The starting design was a 95-residue minibinder that laid a four-stranded sheet against a largely helical face of its target, the protein with UniProt accession Q553D3. All structures and binding outcomes described here were computed, not measured.

Target sequence: NRFKSVNELYSTELSYLNSLLILRDFYFIPMEVEARVTKLFKSEEINKVFSNLKSILQISTEITHLLEERLSVSPVKIGDIFVKFAPIFKIYVEYVNNFDKVAPQLKAMTENPQSKKFFSEQRNKSRVATDINSLLIMPVQRCPRYELLLREILKHTQEDHVEFKNIKSAYESIKDINKYINDR

Starting binder sequence: GSRVKILVIVMGDSPEKLREFAERVIEEARKLAEKLGGKITVVVTEDGNRLLIVITVEGLTPEEAKEIAERLKELAEELAKKLGLEVYIWVEIEK

A model of the two together, with the target as the first chain:
Amino acid sequence: NRFKSVNELYSTELSYLNSLLILRDFYFIPMEVEARVTKLFKSEEINKVFSNLKSILQISTEITHLLEERLSVSPVKIGDIFVKFAPIFKIYVEYVNNFDKVAPQLKAMTENPQSKKFFSEQRNKSRVATDINSLLIMPVQRCPRYELLLREILKHTQEDHVEFKNIKSAYESIKDINKYINDR
Amino acid sequence: GSRVKILVIVMGDSPEKLREFAERVIEEARKLAEKLGGKITVVVTEDGNRLLIVITVEGLTPEEAKEIAERLKELAEELAKKLGLEVYIWVEIEK
Repeated sequence: NRFKSVNELYSTELSYLNSLLILRDFYFIPMEVEARVTKLFKSEEINKVFSNLKSILQISTEITHLLEERLSVSPVKIGDIFVKFAPIFKIYVEYVNNFDKVAPQLKAMTENPQSKKFFSEQRNKSRVATDINSLLIMPVQRCPRYELLLREILKHTQEDHVEFKNIKSAYESIKDINKYINDR
Repeated sequence: GSRVKILVIVMGDSPEKLREFAERVIEEARKLAEKLGGKITVVVTEDGNRLLIVITVEGLTPEEAKEIAERLKELAEELAKKLGLEVYIWVEIEK
């Protein structure tokens, strides 16, 4: 059961990373190209939609790689990752605080038929049925999801397990970060 | 061999101070890697008022990896304080 809950943390982090990569490769970068070449988008519009996505993507990339390495070694130790990353997750505040502006911005942009066509074409190229709005909300949901995942891992970690203290600390640290993000 | 990965997120209102921070941290990382015979890779991502710097040094002993990690963390923290920048540092030593 502990092994299953740790693997779920990893598998959902990998899925999350893949969604962030779709946002970057099929939306953010192509939109920046169009802003430069055709002027279809303004930089202000792009920044309002994506906020600090690049920072979030890099963090998830590093967490994914760390989890992959830790899962290949026995005993599996992952609690320290989240204790150390908890202060870094404060950058999610910017993304979360900006999110109320994202859907209205996208709606305004898609009133232009050329922009609407652009988003449709990029979605088709990505081969993902999920629309950009459903991808963009994922960072808003991720830190609360870390808390739930860590709670489940802690539930399956016996008090005499070598990882008990670190998992407990990780859970408490993420809980505090979620409170910090929510209070902002 | 062992490798060290260091993620540094530095932020502030001065692009010039961010650039100075990045140049000095990266320069020290390259010097330490060369001294210890490690292979260094550096990736820098600019994101608004932030720089994300990923430094990887491979081909080290565990002791050398710890040394580089401690030295760069200390430098980054001291330099950020001196330049009035906010910094977050994550360090991983891999086998």

Binder L7, I9, Y88 and W90 covered a mostly nonpolar target patch that included I59, L66, F85, P87 and I88. Around it, binder R3, K5, R50 and E92 formed salt bridges with target E69, E62, E94 and R70, respectively, while binder E46 and D47 hydrogen-bonded to target K54 and S55. Each round edited the incumbent, the best design up to that point.

Round 1 made the replacements Y88E+W90E on strand 4. Binder Y88 had rested on target P87 and I88, and W90 on target L66, K84 and F85. Once these replacements were in place, the binder was predicted to hold the target far more loosely, and the starting design stayed. The variant could not be placed reliably. Putting carboxylates against a largely nonpolar surface probably cost both packing and hydration, though neither replacement was tested alone.

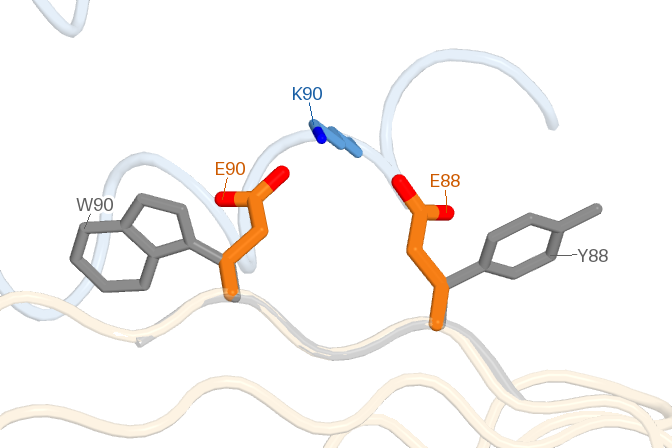
Y88E+W90E near target K90, with the old binder laid onto the new pose, old side chains in gray, new ones in orange and the target residue in blue. The close-ups each come from a single predicted structure, whose polar contacts are dashed; the text follows the consensus of the predictions, so the two can differ.

Round 2 tried R50F+E92F. Binder R50 had lain against target I91 and paired with target E94, while binder E92 had touched target L66 and paired with R70. In terms of predicted binding, this was a large step backward from the incumbent, and it was dropped. No dependable pose emerged. Phenylalanine cannot form a salt bridge, so the loss of one or both charge pairs was a likely cause.

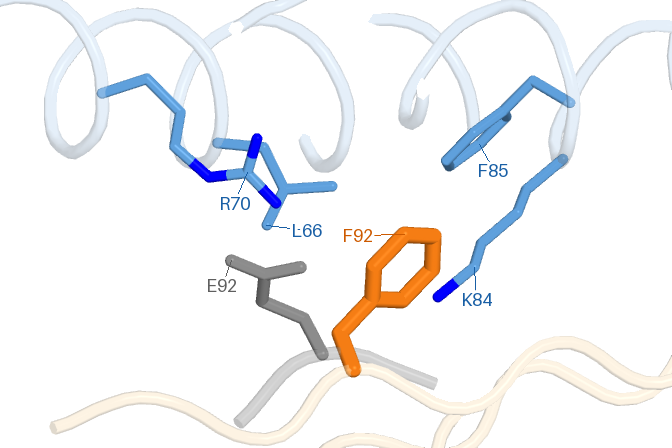
E92F with target L66, R70, K84 and F85.

Round 3 introduced T56V+W90I. Binder T56, on strand 3, had no lasting contact with the target, whereas W90 lay on target L66, K84 and F85. Built from the incumbent, this variant was modelled as the stronger binder and took its place. V56 also stayed off the target, and I90 met target K84, F85 and I88. Binder L7 moved from target F85 to Q58, V54 eased away from Q58, and R3 lost its salt bridge. A compact branched side chain may have fitted the patch better than the broad indole, but a contribution from V56 could not be excluded.

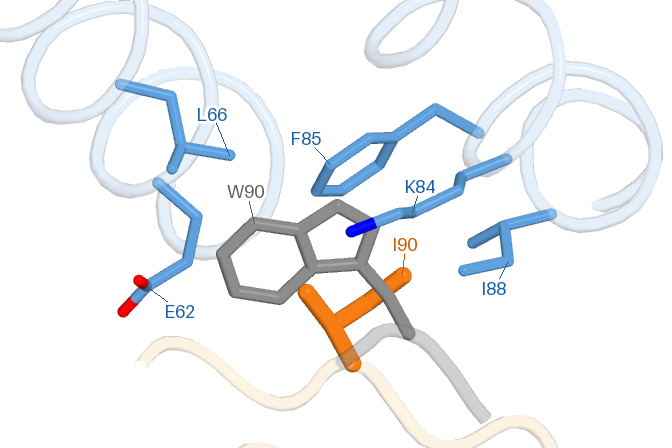
W90I among target E62, L66, K84, F85 and I88.

Round 4 tested M11R+V56T. Binder M11, on strand 1, had only grazed target I91, and V56 had no regular partner. For the binder carrying these replacements, the computed association was strongly disfavored relative to the incumbent, which was retained. The pose was too uncertain to read contacts from. One possibility was that arginine brought a positive charge too near target K90.

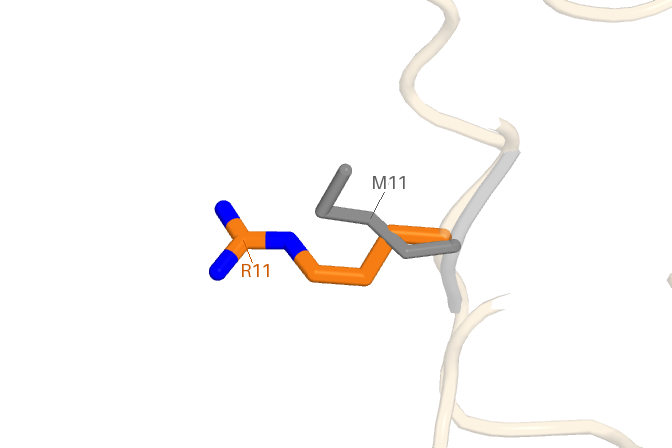
M11R, with the old binder laid onto the new pose and no target residue near enough to draw.

Round 5 combined V54I+V56T on strand 3, where binder V54 had brushed target Q58 and V56 made no persistent contact. The variant was annotated as slightly enhancing predicted affinity and became the incumbent. I54 packed against target Q58 and E62, while T56 remained out of contact. Binder R3 regained target E69, L7 returned from Q58 to F85, and I9 reached target I88. These small adjustments may together have supplied the gain. Since V56T was tolerated here, M11R looked the likelier source of the loss in round 4.

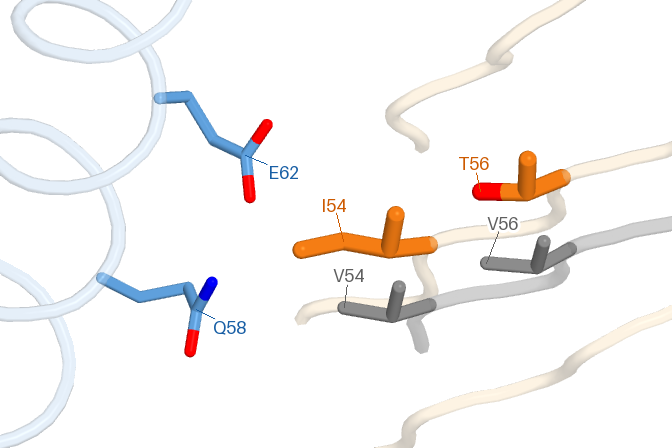
V54I+V56T with target Q58 and E62.

Round 6 made V43R+I54V. Binder V43, on strand 2, had no stable target contact, and I54 lay against target Q58 and E62. Once this variant was adopted, the binder was expected to bind slightly more tightly, so both replacements were carried forward. R43 only skimmed target Q58 and E62, and V54 kept the contact with E62. A positive charge near that glutamate might have helped, but the contacts did not clearly explain the gain.

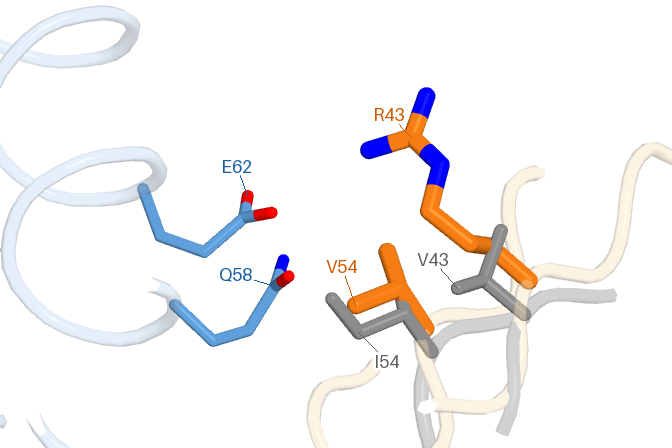
V43R+I54V beside target Q58 and E62.

Round 7 changed strand 1 with K5R+L7F. Binder K5 had formed a salt bridge with target E62, and L7 had touched target F85. In terms of modelled binding, the pair was a large improvement over the incumbent and succeeded it. R5 lay against target H65 in place of the salt bridge, and F7 spanned target Q58, I59, E62 and F85. Binder I9 added target I91, while hydrogen bonds from binder T45 to target Q58 and from the binder V91 backbone to target K84 disappeared. The ring probably filled the space between the target helices better than leucine had, although its effect was not separated from that of R5.

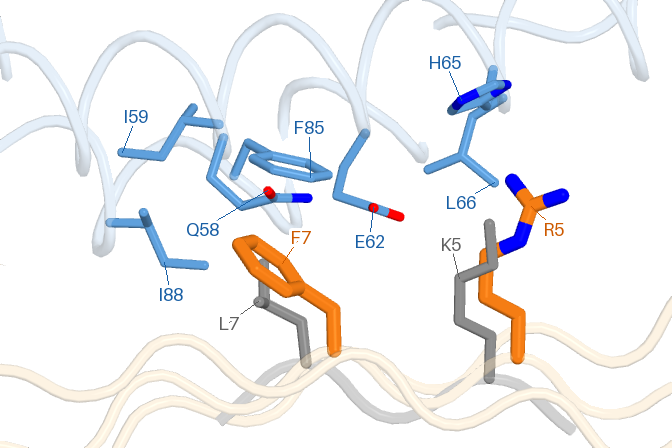
K5R+L7F with target Q58, I59, E62, H65 and F85.

Round 8 tried E46N+R50H. Binder E46 had made a backbone hydrogen bond to target K54, and R50 had engaged target I91 and E94. For the binder carrying this pair, association was predicted to be heavily disfavored relative to the incumbent, and neither replacement was kept. N46 preserved the backbone bond. H50 touched target N52, S55 and I91 and hydrogen-bonded to S55, while binder M11 and V54 also gained packing. However, the salt bridges to target E94 and, from binder R3, to target E69 were gone. Extra packing apparently could not make up for those charge pairs, histidine being shorter than arginine and mostly neutral.

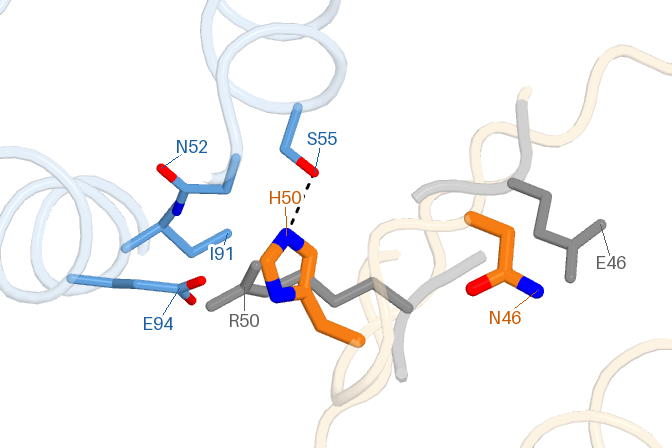
E46N+R50H with target N52, S55, I91 and E94.

Round 9 made the single replacement I9M on strand 1, where the isoleucine had sat against target I88 and I91. Built from the incumbent, the variant was computed to be neither appreciably stronger nor weaker, so I9 stayed. M9 reached the same target residues. Binder F7 shifted from target Q58 to I88, R50 traded target I91 for a hydrogen bond to S55, and binder E86 paired with target K90. The site seemed to accept either medium-sized hydrophobic side chain.

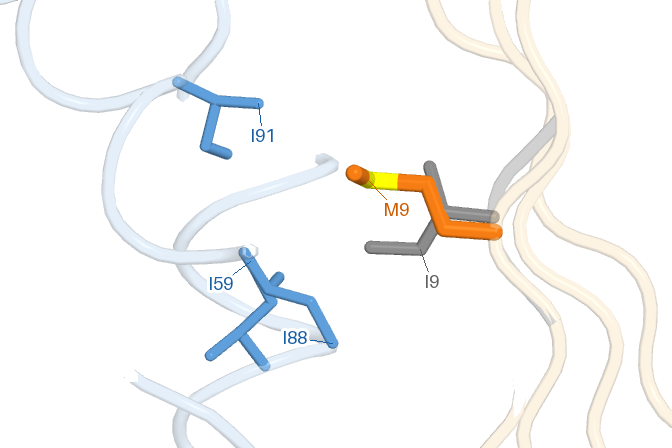
I9M near target I59, I88 and I91.

Round 10 combined R5M+F7L+R43V. Binder R5 had rested on target H65, F7 had spanned target Q58, I59, E62 and F85, and R43 had just reached Q58. The variant was annotated as sharply lowering predicted affinity and was discarded. M5 merely brushed target E62 and L66, L7 kept only F85, and V43 grazed Q58. Binder R3 lost target E69 and I9 lost I91, although V54 and V91 recovered earlier contacts. Removing the ring and the positive charges near the acidic target helix could both have mattered, in line with round 7.

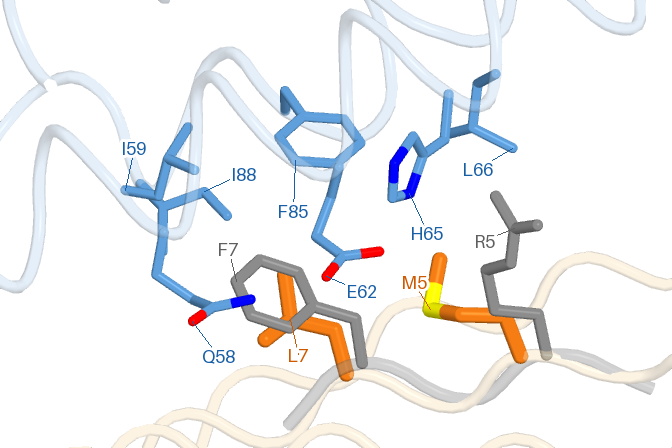
R5M+F7L with target Q58, I59, E62, H65, L66 and F85.

Round 11 tested M11E at a binder position that then had no consistent target contact. Once the replacement was made, the binder was predicted to bind about as before, and M11 was retained. E11 lightly touched target I91, while binder R50 exchanged its salt bridge with target E94 for a hydrogen bond to S55. Position 11 appeared peripheral. The result also suggested that losing this bridge was not, by itself, enough to explain round 8.

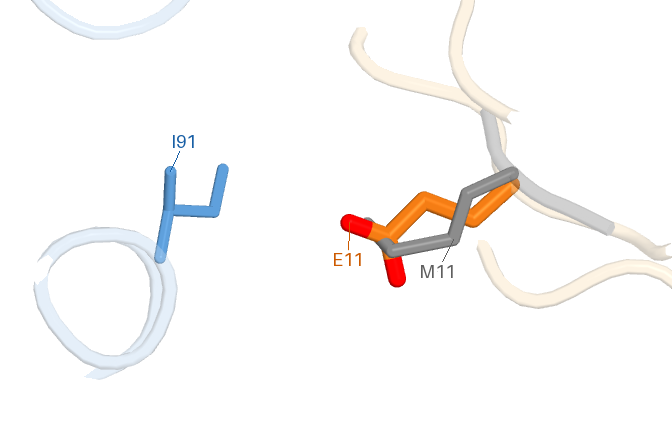
M11E next to target I91.

Round 12 introduced V8I+L52F. Binder V8, on strand 1, had no lasting target contact, and L52, on strand 3, lay on target S55 and Q58. In terms of computed binding, this was an improvement over the incumbent, and both replacements were kept. I8 stayed clear of the target, and F52 had the same partners as the leucine. Target Q58 gained a contact with binder T45 and lost the one with F7. The flat ring may have covered this part of the helix better, or I8 may have steadied the fold; the contacts did not settle it.

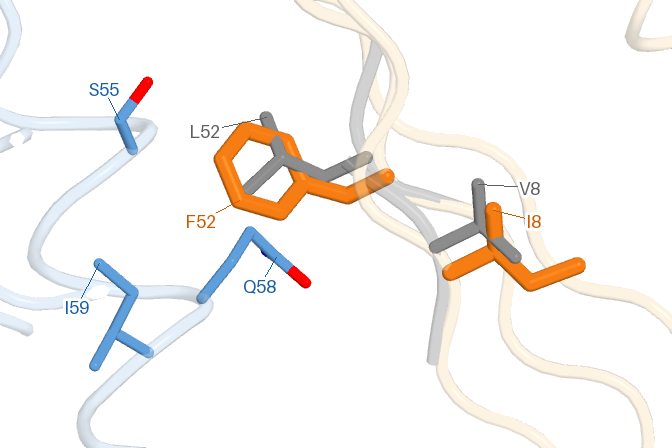
V8I+L52F with target S55, Q58 and I59.

Round 13 tried R43L, replacing a binder arginine that by then had no regular partner on the target. For the binder carrying it, the modelled association was on par with the incumbent, which stayed. L43 found no partner either. Binder Y88 gained a hydrogen bond to target K90, while D47 left target N52 and I90 left target K84. The charge at position 43 seemed dispensable in this background.

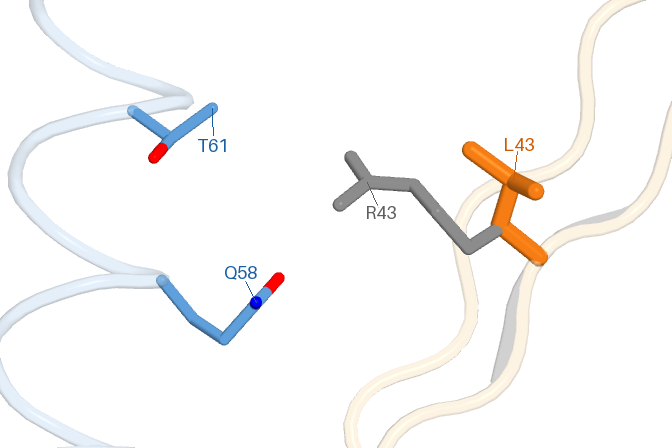
R43L near target Q58 and T61.

Round 14 made I9W+D47F+R50M. Binder I9 had touched target I88 and I91, D47 had lain against target N52 and K54 while hydrogen-bonding to the backbone and side chain of S55, and R50 had engaged target I91 and E94. Built from the incumbent, this variant was predicted to be much the weaker binder and was set aside. It had no trustworthy pose. Lost polar anchors, crowding by tryptophan, or both could have been responsible.

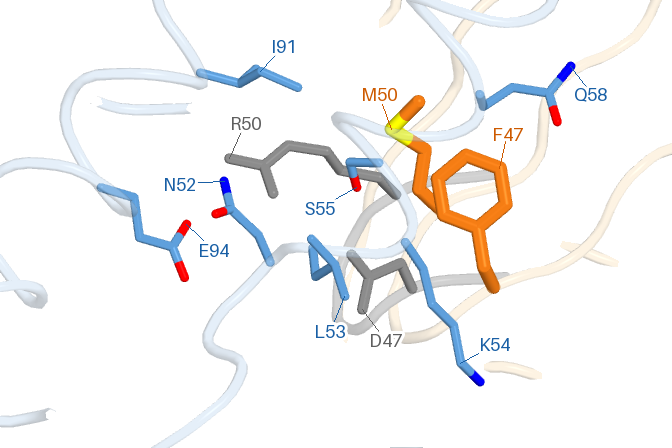
D47F+R50M with target N52, K54, S55, I91 and E94.

The best design overall came from round 12 and differed from the start by K5R+L7F+V8I+V43R+L52F+W90I. It was predicted to bind far better than the starting design, with a confidently modelled interface.

Final binder sequence: GSRVRIFIIVMGDSPEKLREFAERVIEEARKLAEKLGGKITVRVTEDGNRLFIVITVEGLTPEEAKEIAERLKELAEELAKKLGLEVYIIVEIEK

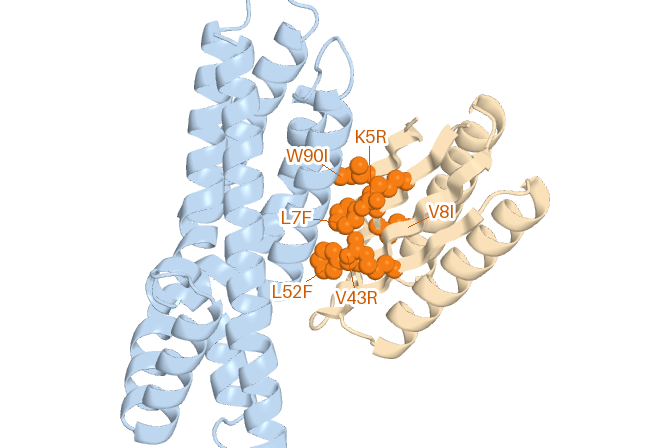
The whole final complex, with the target in pale blue, the binder in pale orange and side chains that differ from the start as orange spheres.

The predictions favored a sheet with a closely fitted hydrophobic center. That meant an aromatic ring at binder position 7 against target E62 and F85, isoleucine or methionine at 9 against target I88 and I91, tyrosine at 88 over target P87 and I88, and isoleucine at 90 against target K84, F85 and I88. Phenylalanine at 52 covered target S55 and Q58. Binder F7, F52 and I90 each arrived with a second replacement, so their individual value remained an inference.

Around that center, the predictions favored complementary polar side chains: binder R3 and R5 facing target E69 and E62, D47 hydrogen-bonding to target S55, R50 near target E94, and E92 paired with target R70. Binder position 11 tolerated glutamate and position 43 tolerated leucine. The changes to avoid, all seen in combinations, were acids at binder positions 88 and 90, arginine at 11, loss of the ring at 7 along with the charge at 5, tryptophan at 9, and uncharged residues in place of D47, R50 or E92.